Variants of an antibody Fv against PTS system fructose-like EIIB component 2

The target is PTS system fructose-like EIIB component 2 from Escherichia coli O6:H1: MTKIIAVTACPSGVAHTYMAAEALESAAKAKGWEVKVETQGSIGLENELTAEDVASADMVILTKDIGIKFEERFAGKTIVRVNISDAVKRADAIMSKIEAHLAQTA

The starting Fv, numbered sequentially along each chain, is: VH: EVQLVESGGGLVQPGGSLRLSCAASGFTILLYEMNWVRQAPGKGLEWVGQIDSNFLDPTTHYAESVKGRFTISRDDSKNSLYLQMNSLKTEDTAVYYCARESQFSYGSLEYWGQGTTVTVSS VL: DIVMTQTPLSLSVTPGQPASISCKSSQSLLHSNGKTYLNWVLQKPGQSPQRLIYEVSNRHSGVPDRFSGSGSGTDFTLKISRVEAEDVGVYYCMQTLDLYTFGQGTKLEIK

Co-folded model of the target and the binder:
């Protein structure tokens, strides 16, 4: 089963960070995929990705609007960069493109 | 092993067009910001432009000297980067390099191709 | 456009002696995220450019520790503590804060 992990953050650190996390979770689950999303909002890191989560993930999604703390955790993983507005509004399209990529690299 | 191989250079008259290709291997090109850099004979390096790694709708950016004349594109199925050069001028004569940007340090050009030569003369 | 100015444009050094190259930008390269987007690139004779230093002072993998970068804001320096024959080439500073621009290059030669 495909496993997706993600980190969302935005300049304000409020609503868009959490809306993006929810949208990505819903879109991955609709594909039947395992998913875990860490948020880096104004109140700090929530739902922090563990070393096991990173090691078992097939794809990493990082928002690109601001820097993600501890990005070195993802060295060697396949990383996809998205702006936060796409994560909120177009999460289904993101997951469909990931699906196509995984099919080509399988 | 990461490799970048440019091709498509040649001799062209002023006002002509040329399309350069950069074939990437050892990595998936759509996941990286990709750049074109040129070097006129006996001169220094000049950044030409880039296509970013934004997953759904990648954006291109250009140096002022080429904006409106050059277009960067990518074919993800062929794992290739392109530079379409129109309305060529003698000042565009250079070796053209493609370069892959780091995912972890913005603007760090980590891998460079060997270059392809474009000569614009009458 | 952010203009990058290198000095000197040419440098001739006895092997084993230090070398220093200055790079100045027309505006601060400090980003609101706290990082400073200044890179150094080397082009050896007859070769493609190669990575050297990123974010002012960080050496890329495989770069000898005799190379060091420093600076902040608009003033940056690349130092080679002991120049070796393999260090010959043209050194470029490069800003990547807003679009990308290179300095004119500094040619390092052995005398």

Every structure and outcome described here is a prediction, and none rests on a binding measurement.

Round 1. The starting design, as parent, receives heavy p.Leu31Lys/p.Phe55Gln/p.Leu56Arg. Heavy Leu31 touches target Val80, heavy Phe55 lies among target Val80, Ile94, Lys97 and Ile98, and heavy Leu56 rests against target Asp86, Arg90, Ala93 and Ile94. The variant scores far below the parent and is dropped. It cannot be placed reliably, plausibly because polar side chains suit this largely hydrophobic patch of strand and helix poorly.

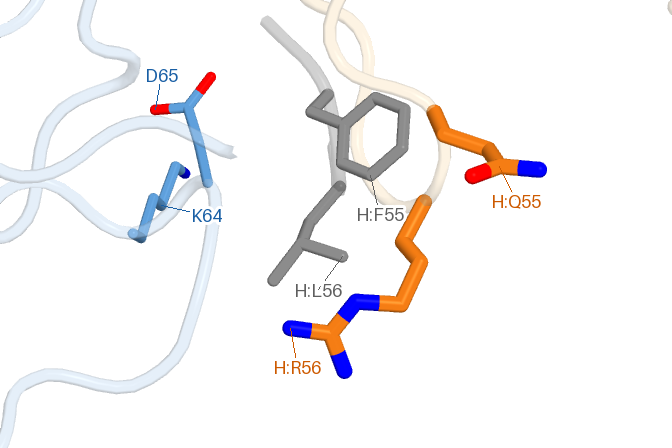
Heavy p.Phe55Gln/p.Leu56Arg with target Lys64 and Asp65, the old binder overlaid on the new pose (old side chains gray, new orange, target blue). Throughout, dashed lines are the polar contacts of just the one model drawn; the description keeps to bonds found in a majority of the models.

Round 2. Heavy p.Thr28Ser/p.Asp52Gln/p.Leu56Arg alters the threonine touching target His101, the aspartate paired with target Lys64, and the leucine on the target helix. This combination scores far below the parent, which stays. Its pose is uncertain, but removing both a salt bridge and a hydrophobic contact is a likely cost.

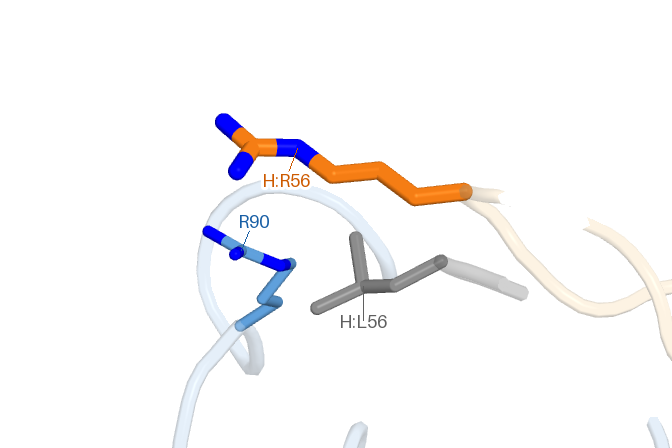
Heavy p.Leu56Arg with target Arg90, the old binder overlaid on the new pose.

Round 3. Heavy p.Phe104Leu replaces a CDR-H3 ring lying against target Glu71, Ala75 and Ile79. Scoring slightly above the parent, the variant takes its place. Leucine keeps the contacts with target Glu71 and Ala75 but loses Ile79, suggesting that a smaller hydrophobic side chain suffices here.

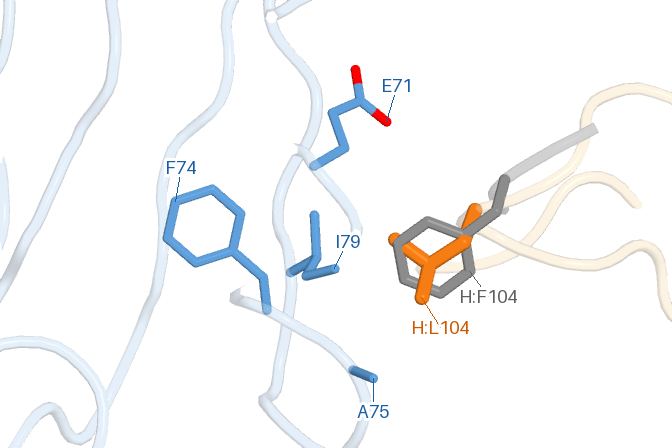
Heavy p.Phe104Leu with target Glu71, Phe74, Ala75 and Ile79.

Round 4. In heavy p.Thr28Gln/p.Glu33Trp/p.Ser53Glu, the old threonine touches target His101, while the glutamate and serine only graze target Lys64 and Arg81, respectively. The result scores far below the parent and is discarded. Heavy Gln28 keeps its contact and heavy Glu53 pairs with target Lys64, but heavy Trp33 finds no steady partner. Heavy Gln103 loses its hydrogen bonds to target Ile79 and Arg81, which may outweigh the new salt bridge.

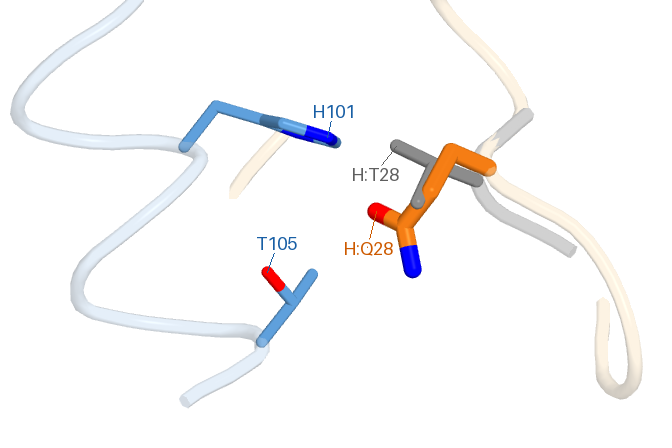
Heavy p.Thr28Gln with target His101 and Thr105.

Round 5. Heavy p.Asn54Asp/p.Gln103Glu/p.Ser105Ile changes an asparagine against target Lys64, the glutamine bonded to target Ile79 and Arg81, and a serine without steady contact. The parent remains, as the variant scores far below it. Heavy Asp54 pairs with target Lys64 but sits near the like-charged target Asp86. Heavy Glu103 trades the backbone of target Ile79 for that of Gly76. Repulsion and a shifted hold on the strand may both contribute.

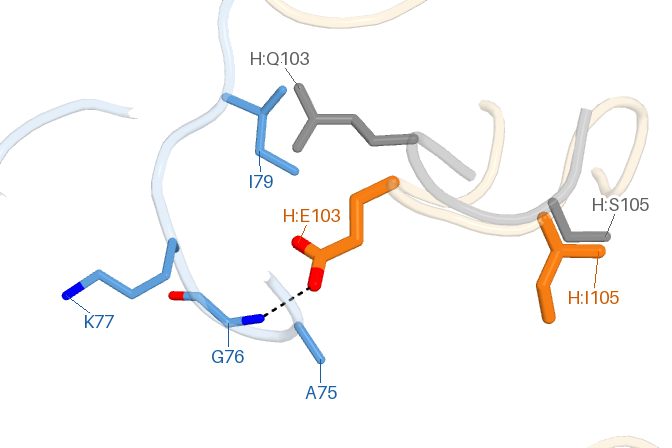
Heavy p.Gln103Glu/p.Ser105Ile with target Ala75, Gly76, Lys77 and Ile79.

Round 6. Heavy p.Thr28Ser trims the residue against target His101, while light p.His60Asp/p.Asp98Asn changes positions without steady contact. The variant scores about level with the parent and is not kept. Serine only brushes target His101 and Thr105. Contacts gained elsewhere, including a salt bridge from heavy Asp76 to target Lys97, may offset the missing methyl group.

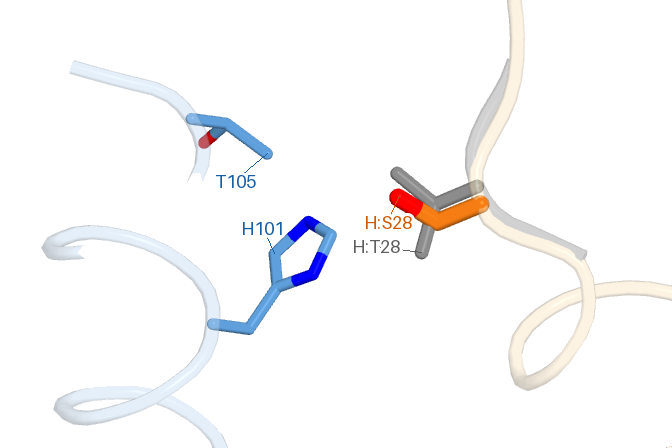
Heavy p.Thr28Ser with target His101 and Thr105.

Round 7. Heavy p.Thr28Ser/p.Leu30Ile/p.Leu104Phe edits the contact with target His101, a leucine grazing target Lys97, and the leucine against target Glu71 and Ala75. It scores below the parent and is set aside. The restored ring reaches target Ile79 again, while heavy Ser28 and Ile30 make only glancing contacts. These changes do not clearly explain the decline.

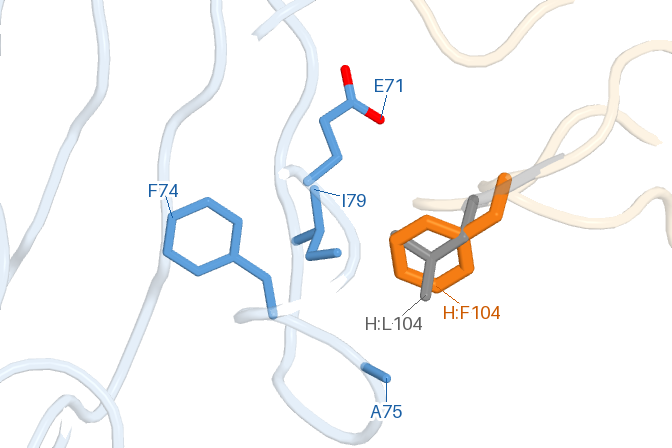
Heavy p.Leu104Phe with target Glu71, Phe74, Ala75 and Ile79.

Round 8. Heavy p.Glu33Asp/p.Leu104Phe comes with light p.Asn33Asp. Beforehand, heavy Glu33 grazes target Lys64, heavy Leu104 meets target Glu71 and Ala75, and light Asn33 has no steady partner. The variant scores slightly above the parent and succeeds it. Neither aspartate holds a contact, but the ring adds target Phe74 and Ile79, and heavy Asn54 gains a hydrogen bond to the backbone of target Asn83. Given rounds 3 and 7, phenylalanine alone cannot take the credit.

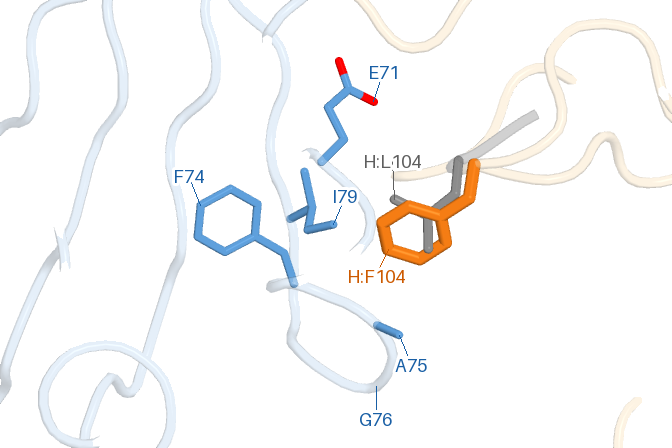
Heavy p.Leu104Phe with target Glu71, Phe74, Ala75, Gly76 and Ile79.

Round 9. Heavy p.Ser53Glu/p.Phe55Ile/p.Gln103Tyr changes residues around target Arg81: the serine grazes it, and the other two make backbone hydrogen bonds with it. The design scores far below the parent and is dropped. No dependable pose emerges, though losing the ring between target strand and helix, together with the strand-binding glutamine, could be responsible.

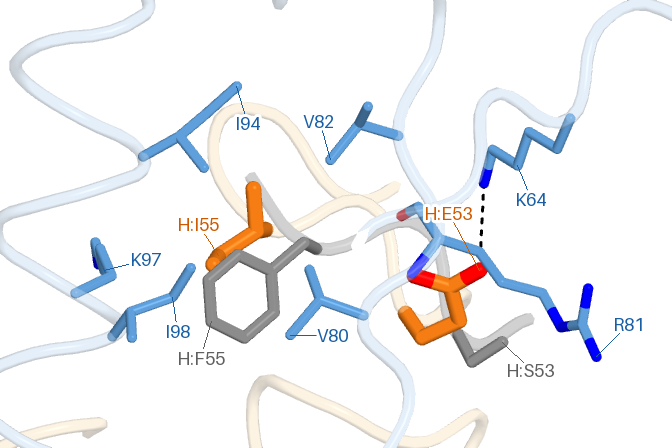
Heavy p.Ser53Glu/p.Phe55Ile with target Lys64, Val80, Arg81, Ile94 and Ile98.

Round 10. Heavy p.Tyr32Phe/p.Tyr106Lys and light p.His31Asp alter loop residues that lack steady target contacts. This variant scores above the parent and is carried forward. The new residues also lack such contacts, so the interface offers no direct explanation. An effect on loop shape or charge balance is possible.

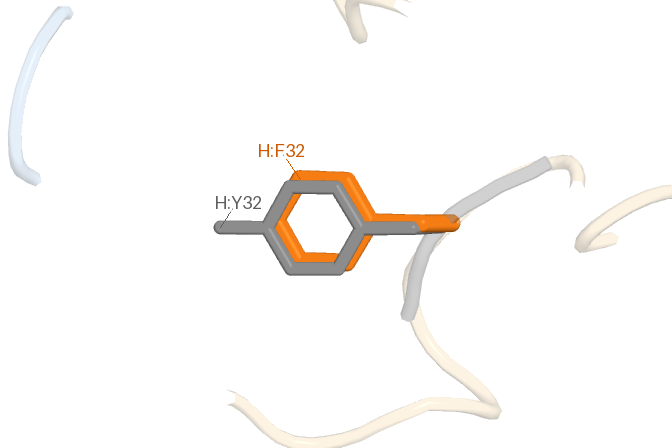
Heavy p.Tyr32Phe, with no target residue near enough to draw.

Round 11. Heavy p.Ser53Tyr/p.Phe55Leu/p.Leu56Tyr replaces the CDR-H2 serine beside target Arg81 and both hydrophobic residues against target Ile94. Scoring far below the parent, it goes no further. Its placement is unreliable, but the result suggests that this surface needs particular shapes as well as hydrophobic bulk.

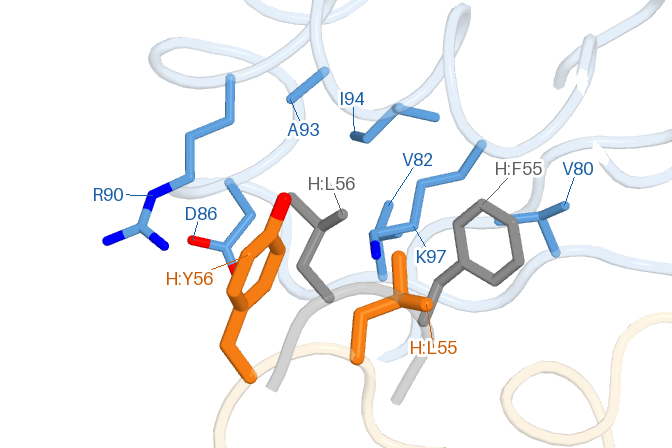
Heavy p.Phe55Leu/p.Leu56Tyr with target Val80, Val82, Arg90, Ala93 and Ile94.

Round 12. Heavy p.Leu31Met/p.Leu56Gln/p.Gln103Phe changes a leucine skimming target Thr78 to Val80, the leucine on the target helix, and the glutamine bonded to target Ile79 and Arg81. The parent is retained, since the variant scores far below it. The new contacts are uncertain. A polar group on the helix and a ring unable to supply a side-chain hydrogen bond are both plausible liabilities.

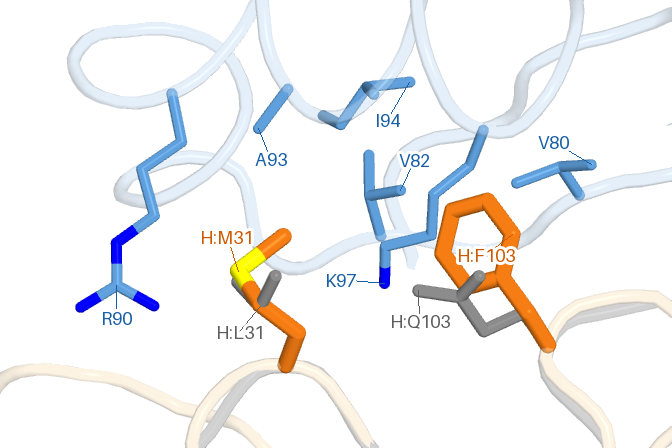
Heavy p.Leu31Met/p.Gln103Phe with target Val80, Val82, Ile94 and Lys97, the old binder overlaid on the new pose.

Round 13. Heavy p.Ser53Asn/p.Ser102Ala/p.Ser108Val replaces three serines, of which only the first brushes the target, at Arg81. The variant scores above the parent and replaces it. Heavy Asn53 hydrogen-bonds to target Lys64 and lies against Arg81. Elsewhere, heavy Asp76 pairs with target Lys97, while heavy Gln103 loosens from target Ile79. The longer, neutral amide probably helps, although the CDR-H3 edits may contribute indirectly.

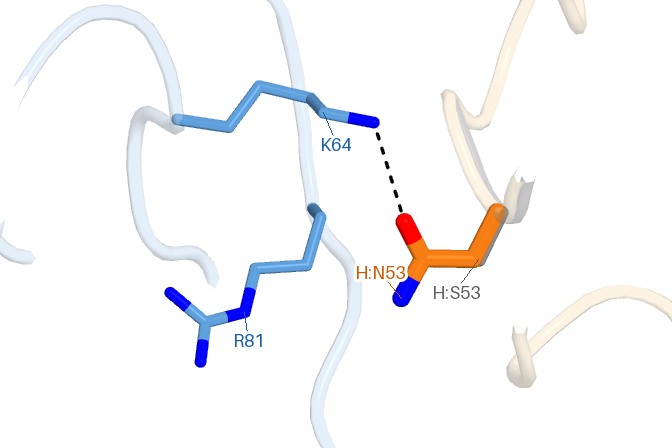
Heavy p.Ser53Asn with target Lys64 and Arg81.

Round 14. Heavy p.Asn54Met removes an amide that touches target Lys64 and bonds to the backbone of target Asn83. On its own, this edit scores far below the parent and is rejected. Methionine touches target Lys64, Val82 and Asn83 without making that bond. Target Lys64 switches from heavy Asp52 to Asp33, and heavy Phe104 loses target Glu71 and Ala75. The compact amide therefore seems to help position the wider interface.

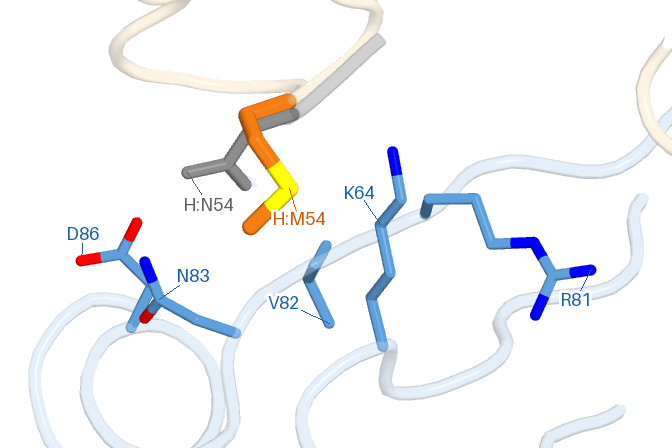
Heavy p.Asn54Met with target Lys64, Val82 and Asn83.

Round 15. Heavy p.Thr28Ser/p.Asn54Tyr/p.Phe104Tyr alters the contact with target His101, the same amide, and the ring against target Glu71, Phe74, Ala75 and Ile79. It scores below the parent, which stays. Heavy Tyr54 makes the same contacts as methionine, again without the hydrogen bond, and heavy Tyr104 has no steady partner. Both losses probably count, perhaps softened by heavy Gln103 regaining target Ile79.

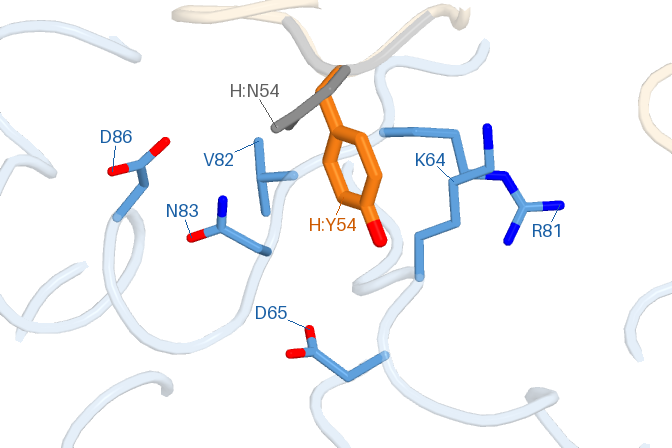
Heavy p.Asn54Tyr with target Lys64, Val82 and Asn83.

Round 16. Heavy p.Leu30Glu/p.Leu56His/p.Phe104His changes the leucine grazing target Lys97, the leucine on the target helix, and the ring beside target Phe74. The variant scores far below the parent and is discarded. Heavy Glu30 pairs with target Lys97, but heavy His56 loses target Asp86 and Ile94, and heavy His104 makes only faint contacts. Heavy Phe55 also loses its backbone bond to target Arg81. The added salt bridge apparently cannot compensate.

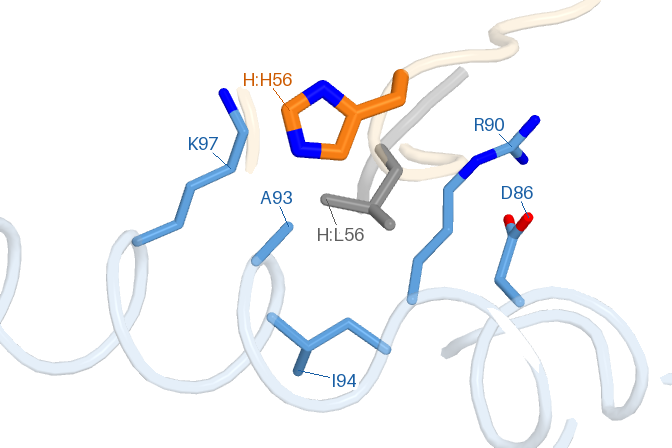
Heavy p.Leu56His with target Asp86, Arg90, Ala93, Ile94 and Lys97.

The best design is that of round 13, which scores far above the start. It carries heavy p.Tyr32Phe/p.Glu33Asp/p.Ser53Asn/p.Ser102Ala/p.Tyr106Lys/p.Ser108Val and light p.His31Asp/p.Asn33Asp: VH: EVQLVESGGGLVQPGGSLRLSCAASGFTILLFDMNWVRQAPGKGLEWVGQIDNNFLDPTTHYAESVKGRFTISRDDSKNSLYLQMNSLKTEDTAVYYCAREAQFSKGVLEYWGQGTTVTVSS VL: DIVMTQTPLSLSVTPGQPASISCKSSQSLLDSDGKTYLNWVLQKPGQSPQRLIYEVSNRHSGVPDRFSGSGSGTDFTLKISRVEAEDVGVYYCMQTLDLYTFGQGTKLEIK

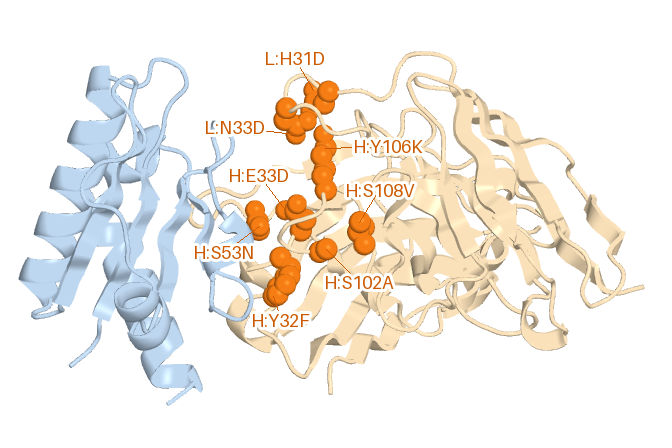
The final complex, with the target pale blue, the binder pale orange and side chains that differ from the start as orange spheres.

The predictions favor an interface centered on CDR-H2, with heavy Phe55 between the target strand (Val80, Val82) and helix (Ile94, Lys97, Ile98), and heavy Leu56 beside it on that helix. Around target Lys64 they favor an acid at heavy 52 and compact, neutral amides at heavy 53 and 54. Heavy Asp57 and Asp76 pair with target Arg90 and Lys97, while heavy Thr28 and Leu31 touch target His101 and Val80. In CDR-H3, the preference is for glutamine at heavy 103 along the target strand and phenylalanine or leucine at heavy 104.

The predictions disfavor bulky replacements for heavy Asn54, with methionine tested alone. They also disfavor polar or reshaped side chains at heavy 55 and 56, replacement of heavy Gln103, polar rings at heavy 104, and acids at heavy 53 or 54, although these warnings all rest on combined edits.